# Mutational analysis of a minibinder against Dps

The target is the DNA starvation/stationary phase protection protein Dps from Rhodobacterales.

Target sequence: MTYASRLDLDTALRAAVLPILQSRLSDTLDLQAQVKQAHWNLRGPAFIALHDLFDRIAADIALAADDTAERIVALGGYADGRPFRTARDTSLPGWPERVQAQGAVLDALAASISAHGRGLRDAIDSTTQIGDAGTADLFTGQSRQTDKQLWLVEAHLSGMKAE

Starting binder sequence: SKEEEIYKKFKPIYEVLMRTAAKSETDETLEALQTVYAVVMESLKTLKDKKIKKAYREWAKAQKKAIKKQEAAARRRAAAQ

Folding the sequences together gives this model.
């Protein structure tokens, strides 16, 4: 069900974009929770730098989640950000139980940020094909931010893979 | 023509929805398939060209099949969770 609006995007277009946005919302909320887990539990030689970095990344992800949820509502949808729904529907790797060692935390977080980045790339392609340039642009900005976050995390890994 | 423009508009939407359904079988995906199907059916009711009507019927069959698959997949996912 969608709400009536003076928005000039037609019903079929909006209907097709909403599940893409909802999937990106679930992954974004899960990523935020994983970064907070890393932020709270990290131990290692770069503790204070990574503690602060993860706090900033989590804040940026929170803003991205809000932007995604509000796009859903602006298109006449319902944004479902409940923790139960997020846990059920996330496509990210599960956060390892009790991980604390710096290298393991960085590896786990890089994996999830990378998976989120791939999801954003796919969503850009899909929304472009549908013809929703506004949503494609939203995801494009989030994609650049996610790529930057991956770089900042991976820069702390000794022997970053060169290819 | 108007008929070709309608077809050109809905084809990419349908293709994306089918890919989305293959990756993520959510209630939102099912609702999206049902909504697009309804919009296409209503739009195609006004068509007078027999060749376009035939294309419409084949496309509608494909959408009904996709909706049936999505409904079955959603039931399996709900039962597994």

All structures, and all gains, losses and neutral effects described here, are computational estimates rather than measurements.

## 1. K9→Q and E28→Q

The binder mutations K9→Q and E28→Q are together predicted to diminish binding, so the starting design remains the current lead. Originally, K9 in helix 1 forms a salt bridge with target D10, while E28 in helix 2 pairs with target R85 and rests against P19. The variant cannot be placed reliably on the target. Neutral glutamines cannot form salt bridges, which may explain the decline.

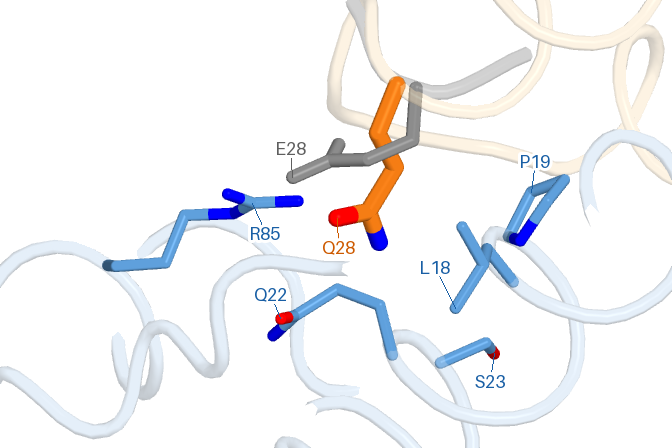
E28→Q, overlaid on the earlier pose near target P19, Q22 and R85, with the old side chain gray, the new one orange and target residues blue. Throughout, dashed lines are the polar contacts of just the one model drawn; only those that persist from model to model count as bonds in the text.

## 2. K9→L and A32→E

With K9→L and A32→E, the design comes out far behind in the prediction. No dependable binding arrangement emerges. Leucine cannot keep the charge pairing with target D10, and glutamate puts bulk and charge where binder A32 meets the nonpolar target residues A15 and P19. Either could be responsible.

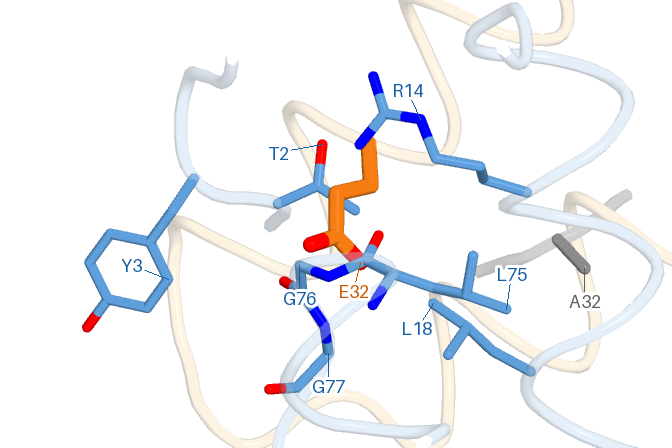
A32→E, overlaid on the earlier pose, with target residues including Y3, R14 and L18.

## 3. A55→T and A72→K

The pair A55→T and A72→K is predicted to boost binding greatly, and the variant becomes the current lead. Neither helix 3 position contacts the target consistently, before or after. Elsewhere, binder R19 and E25 gain hydrogen bonds to target S126 and S23, respectively, and binder T26 settles against target Q22. The effect appears indirect and cannot be assigned to either mutation alone.

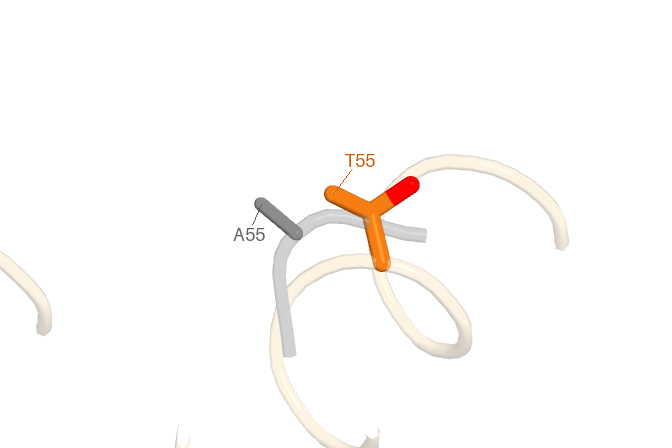
A55→T, with no target residue near enough to show.

## 4. E25→Y

The E25→Y variant is expected to be a much weaker binder. In the binder's loop, E25 hydrogen-bonds to target S23, whereas tyrosine finds no lasting partner. Neighboring T26 also loses target Q22 and S23, and binder I13 loses target I130. The glutamate may therefore help seat this loop in the current lead.

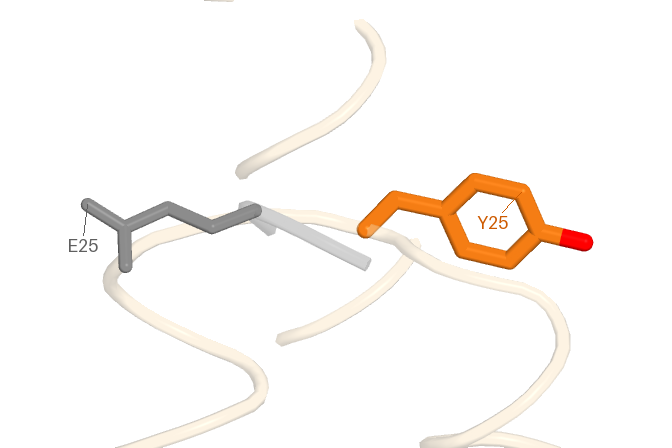
E25→Y, with the old binder overlaid on the new pose and no target residue in range.

## 5. E25→K and A32→F

Combining E25→K with A32→F is predicted to destabilize the complex severely. The variant's placement is too uncertain to assign contacts. Lysine reverses the charge of the residue that bonds to target S23, and phenylalanine may be too large for alanine's place against target A15 and P19.

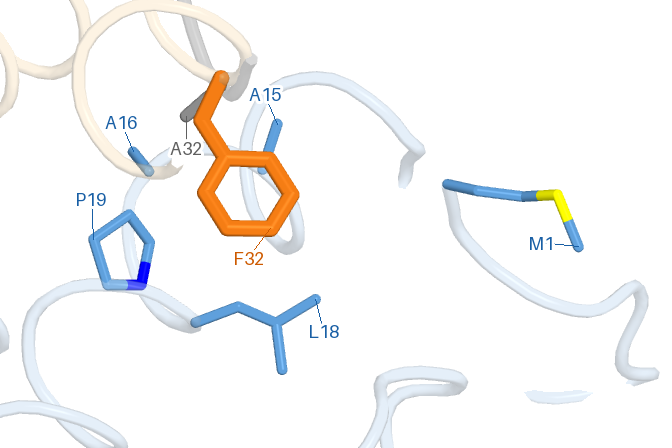
A32→F beside target A15, A16, L18 and P19.

## 6. R57→Q

R57→Q comes out ahead in the prediction and is carried forward. Neither side chain at this helix 3 position engages the target steadily. Binder I13 gains packing with target L13, and binder E28 with target Q22, although binder R77 now approaches the similarly charged target R88. Binder K9 loses its salt bridge to target D10, and binder P12 and E15 lose contact with target Q129. Better packing may outweigh these costs, but the contacts do not reveal how the mutation produces it.

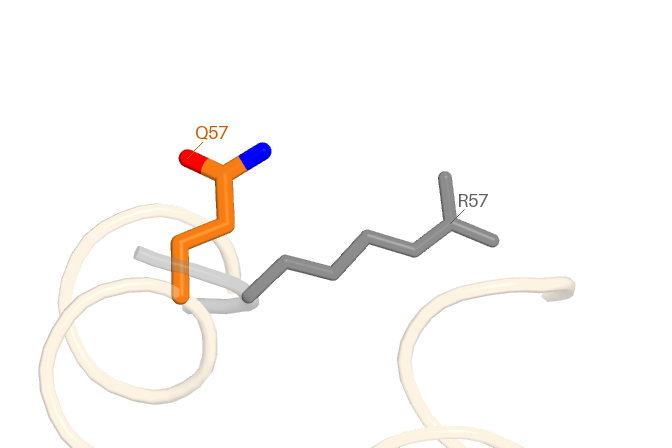
R57→Q, too far from the target for any of its residues to appear.

## 7. E28→D

E28→D is predicted to diminish binding sharply. Aspartate keeps the salt bridge to target R85 but, being one methylene shorter, gives up glutamate's packing against target P19 and Q22. Binder T20 also leaves target P19, and the return of binder K9 to target D10 does not compensate. Position 28 appears to need reach as well as charge.

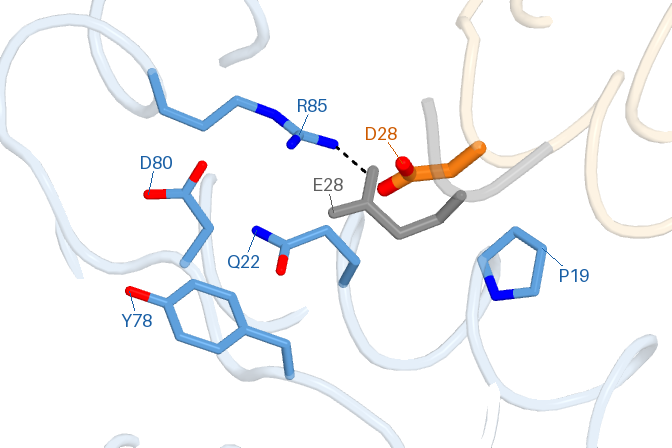
E28→D with target P19, Q22 and R85.

## 8. R19→Q and V39→D

A much weaker binder is expected from R19→Q with V39→D. Binder R19 hydrogen-bonds to target Q129, while the shorter glutamine only grazes target S126 and Q129. Binder V39 lightly brushes target A12; aspartate packs there and bonds to its backbone, but lies near the negative target D10. The lost arginine bond, charge repulsion or both could account for the result.

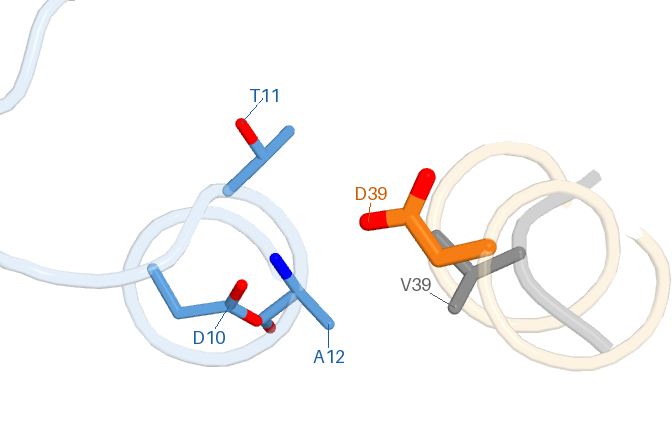
V39→D next to target D10, T11 and A12.

## 9. S24→M and Q63→L

Together, S24→M and Q63→L are predicted to stabilize the complex, and both enter the current lead. Loop residue S24 has no persistent target contact, but methionine reaches target P19 and S23. Position 63 in helix 3 stays out of the interface. Added packing by the long, flexible methionine is a plausible cause, though the trial does not isolate it.

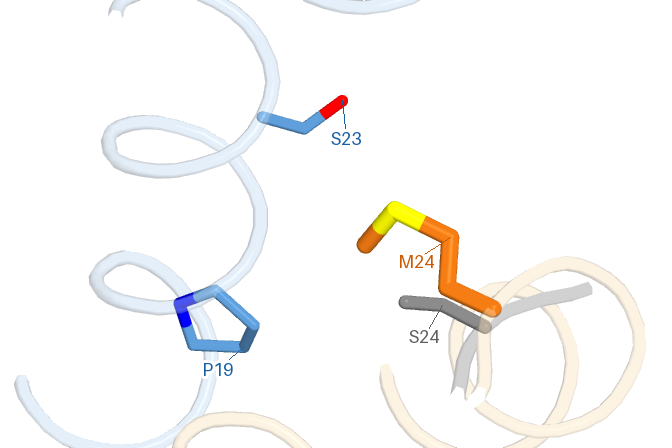
S24→M with target P19 and S23.

## 10. I13→L and T35→W

The variant carrying I13→L and T35→W falls far behind in the prediction. Leucine retains isoleucine's contacts with target A12 and L13 but exchanges target I130 for A16. Tryptophan keeps threonine's contact with target A15 and adds T11, while binder F10 and V36 both lose target A12. Altered branching or the bulky ring may spoil the fit of the surrounding nonpolar residues.

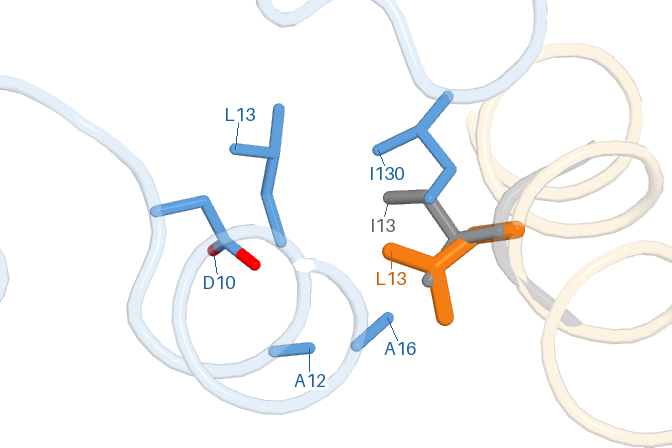
Binder I13→L among target A12, L13, A16 and I130.

## 11. E31→P and A32→L

Introducing E31→P and A32→L is predicted to destabilize the complex greatly. Proline removes the hydrogen bond from binder E31 to the backbone of target M1 and may distort helix 2. Leucine still meets target A15 and P19, but the binder shifts, separating its M24 from target S23 and its E28 from target P19. The larger side chain could contribute to that displacement.

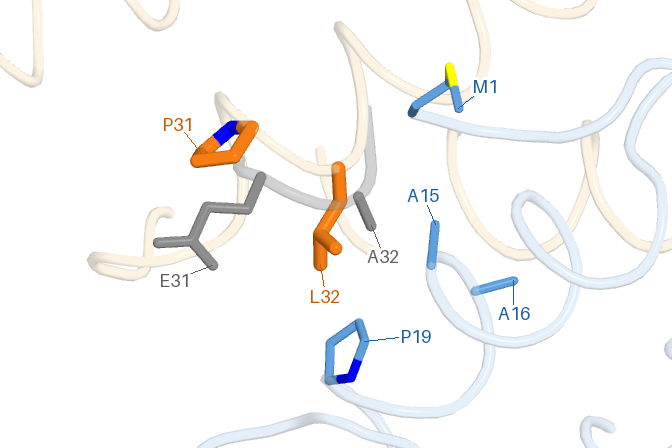
E31→P and A32→L near target M1, A15, A16 and P19.

## 12. L17→F and T29→S

L17→F with T29→S is expected to give a far weaker binder. Phenylalanine turns a marginal contact with target A16 into fuller packing, while serine, like threonine, only skims target P19. Binder A21 and M24 gain target I20, but binder I13, V16 and T20 lose target I130, S126 and P19, respectively. One interpretation is that the ring repositions helix 1 at the expense of more useful contacts.

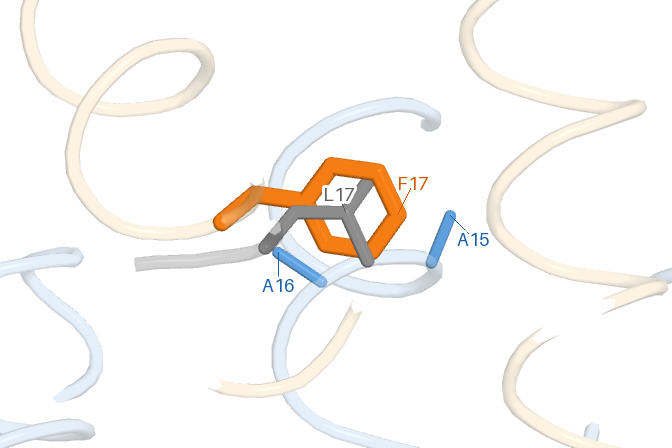
L17→F beside target A15 and A16.

## 13. A32→Y and R77→N

The prediction places A32→Y with R77→N far behind the current lead. Asparagine removes the positive charge near target R88, which in principle should help. Tyrosine adds target L18 to alanine's contacts, yet binder M24 loses target P19 and S23, and binder V16 loses target Q129. Crowding at position 32 seems the likelier cause.

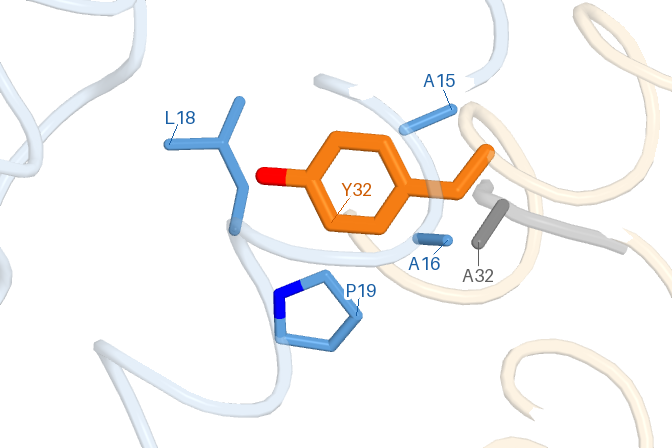
A32→Y with target A15, A16, L18 and P19.

## 14. I13→S and V16→K

I13→S and V16→K are jointly predicted to diminish binding substantially. Serine keeps target A12 but loses isoleucine's contacts with target L13 and I130. Lysine preserves valine's packing against target S126, Q129 and I130 and hydrogen-bonds to Q129, while binder R19 loses its own bond to that residue. The exchange of polar partners probably does little to offset the lost hydrophobic contact.

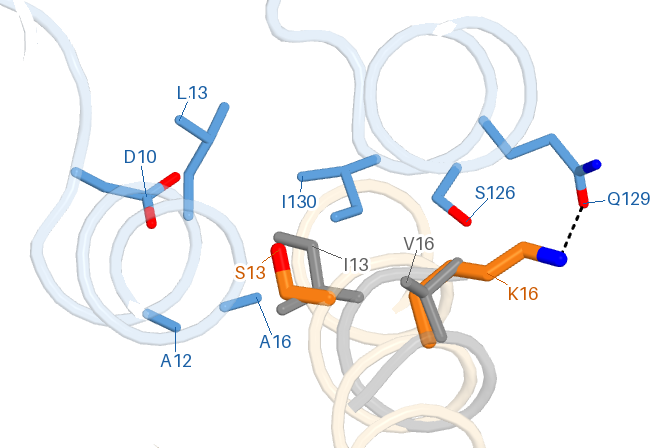
I13→S and V16→K with target A12, L13, S126, Q129 and I130.

## 15. T29→V

T29→V comes out about level in the prediction and is not retained. Replacing threonine's hydroxyl with a methyl group firms up a faint contact with target P19, but binder T20 loses that same proline. The two changes may cancel.

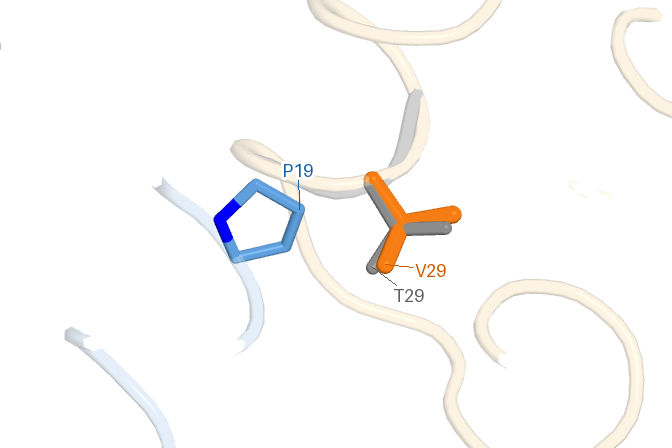
T29→V beside target P19.

## 16. T29→V and T35→V

Pairing T29→V with T35→V leaves predicted binding essentially unchanged, and the current lead stands. Binder V29 again gains target P19 as binder T20 loses it. Binder V35 keeps target A15 and adds T11. Comparison with trial 15 suggests that position 35 tolerates a similarly sized side chain without the hydroxyl.

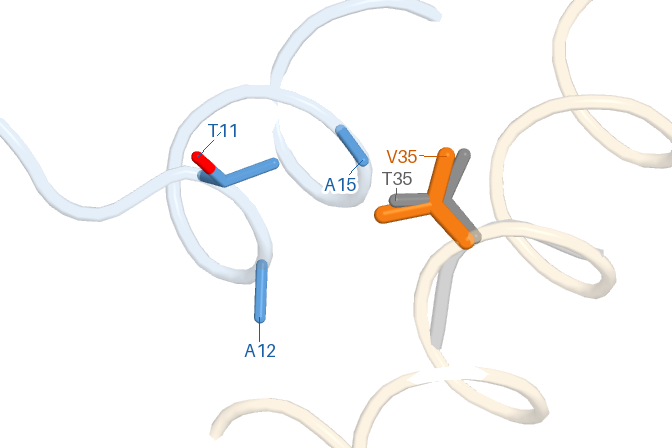
T35→V near target T11, A12 and A15.

## 17. M24→L and A32→I

M24→L combined with A32→I is predicted to destabilize the complex strongly. Both positions keep their target partners, P19 and S23 for leucine and A15 and P19 for isoleucine. Along helix 2, however, binder E31, T35 and V36 lose target M1, A15 and A12, respectively. The branched isoleucine may prop this helix away, although a cost from replacing methionine cannot be excluded.

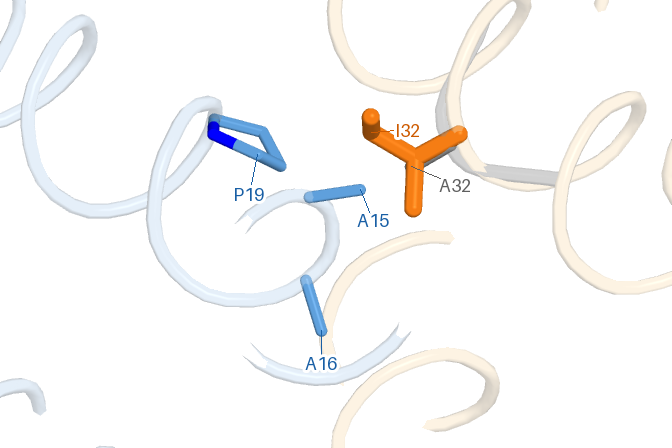
A32→I with target A15, A16 and P19.

## Final design

The best design overall comes from trial 9 and carries S24→M, A55→T, R57→Q, Q63→L and A72→K. It is expected to be a much stronger binder than the starting design, and its interface is modelled with confidence.

Final sequence: SKEEEIYKKFKPIYEVLMRTAAKMETDETLEALQTVYAVVMESLKTLKDKKIKKTYQEWAKALKKAIKKQEKAARRRAAAQ

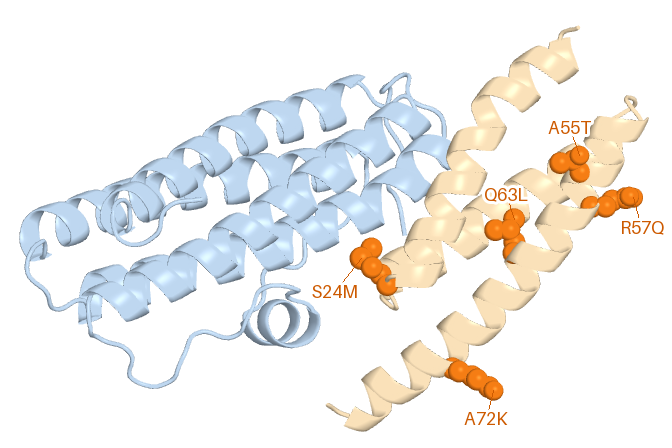
The final complex, with the target pale blue, the binder pale orange and side chains that differ from the start as orange spheres.

## What the target wants from a binder

The predictions favor closely fitted, mostly nonpolar packing. Binder F10, I13 and V36 cover target A12, with I13 extending to target L13 and I130, and binder V16 lies against target S126, Q129 and I130. Around target A15 and P19, the preferred binder residues are a small alanine at 32, threonine or valine at 29 and 35, and probably a long hydrophobic residue at 24.

Among polar binder residues, E28 has the clearest support, combining packing with a salt bridge to target R85. Binder R19 and E31 supply hydrogen bonds, and glutamate is favored over tyrosine at 25, although its bond is not among the final contacts. The salt bridge from binder K9 appears dispensable, and helix 3 mutations can help without touching the target.

The predictions argue against shortening binder E28. With less certainty, because these mutations come in pairs, they also disfavor enlarging A32, aromatic bulk at 17 or 35, a small polar residue at 13, proline at 31 and a negative charge near target D10.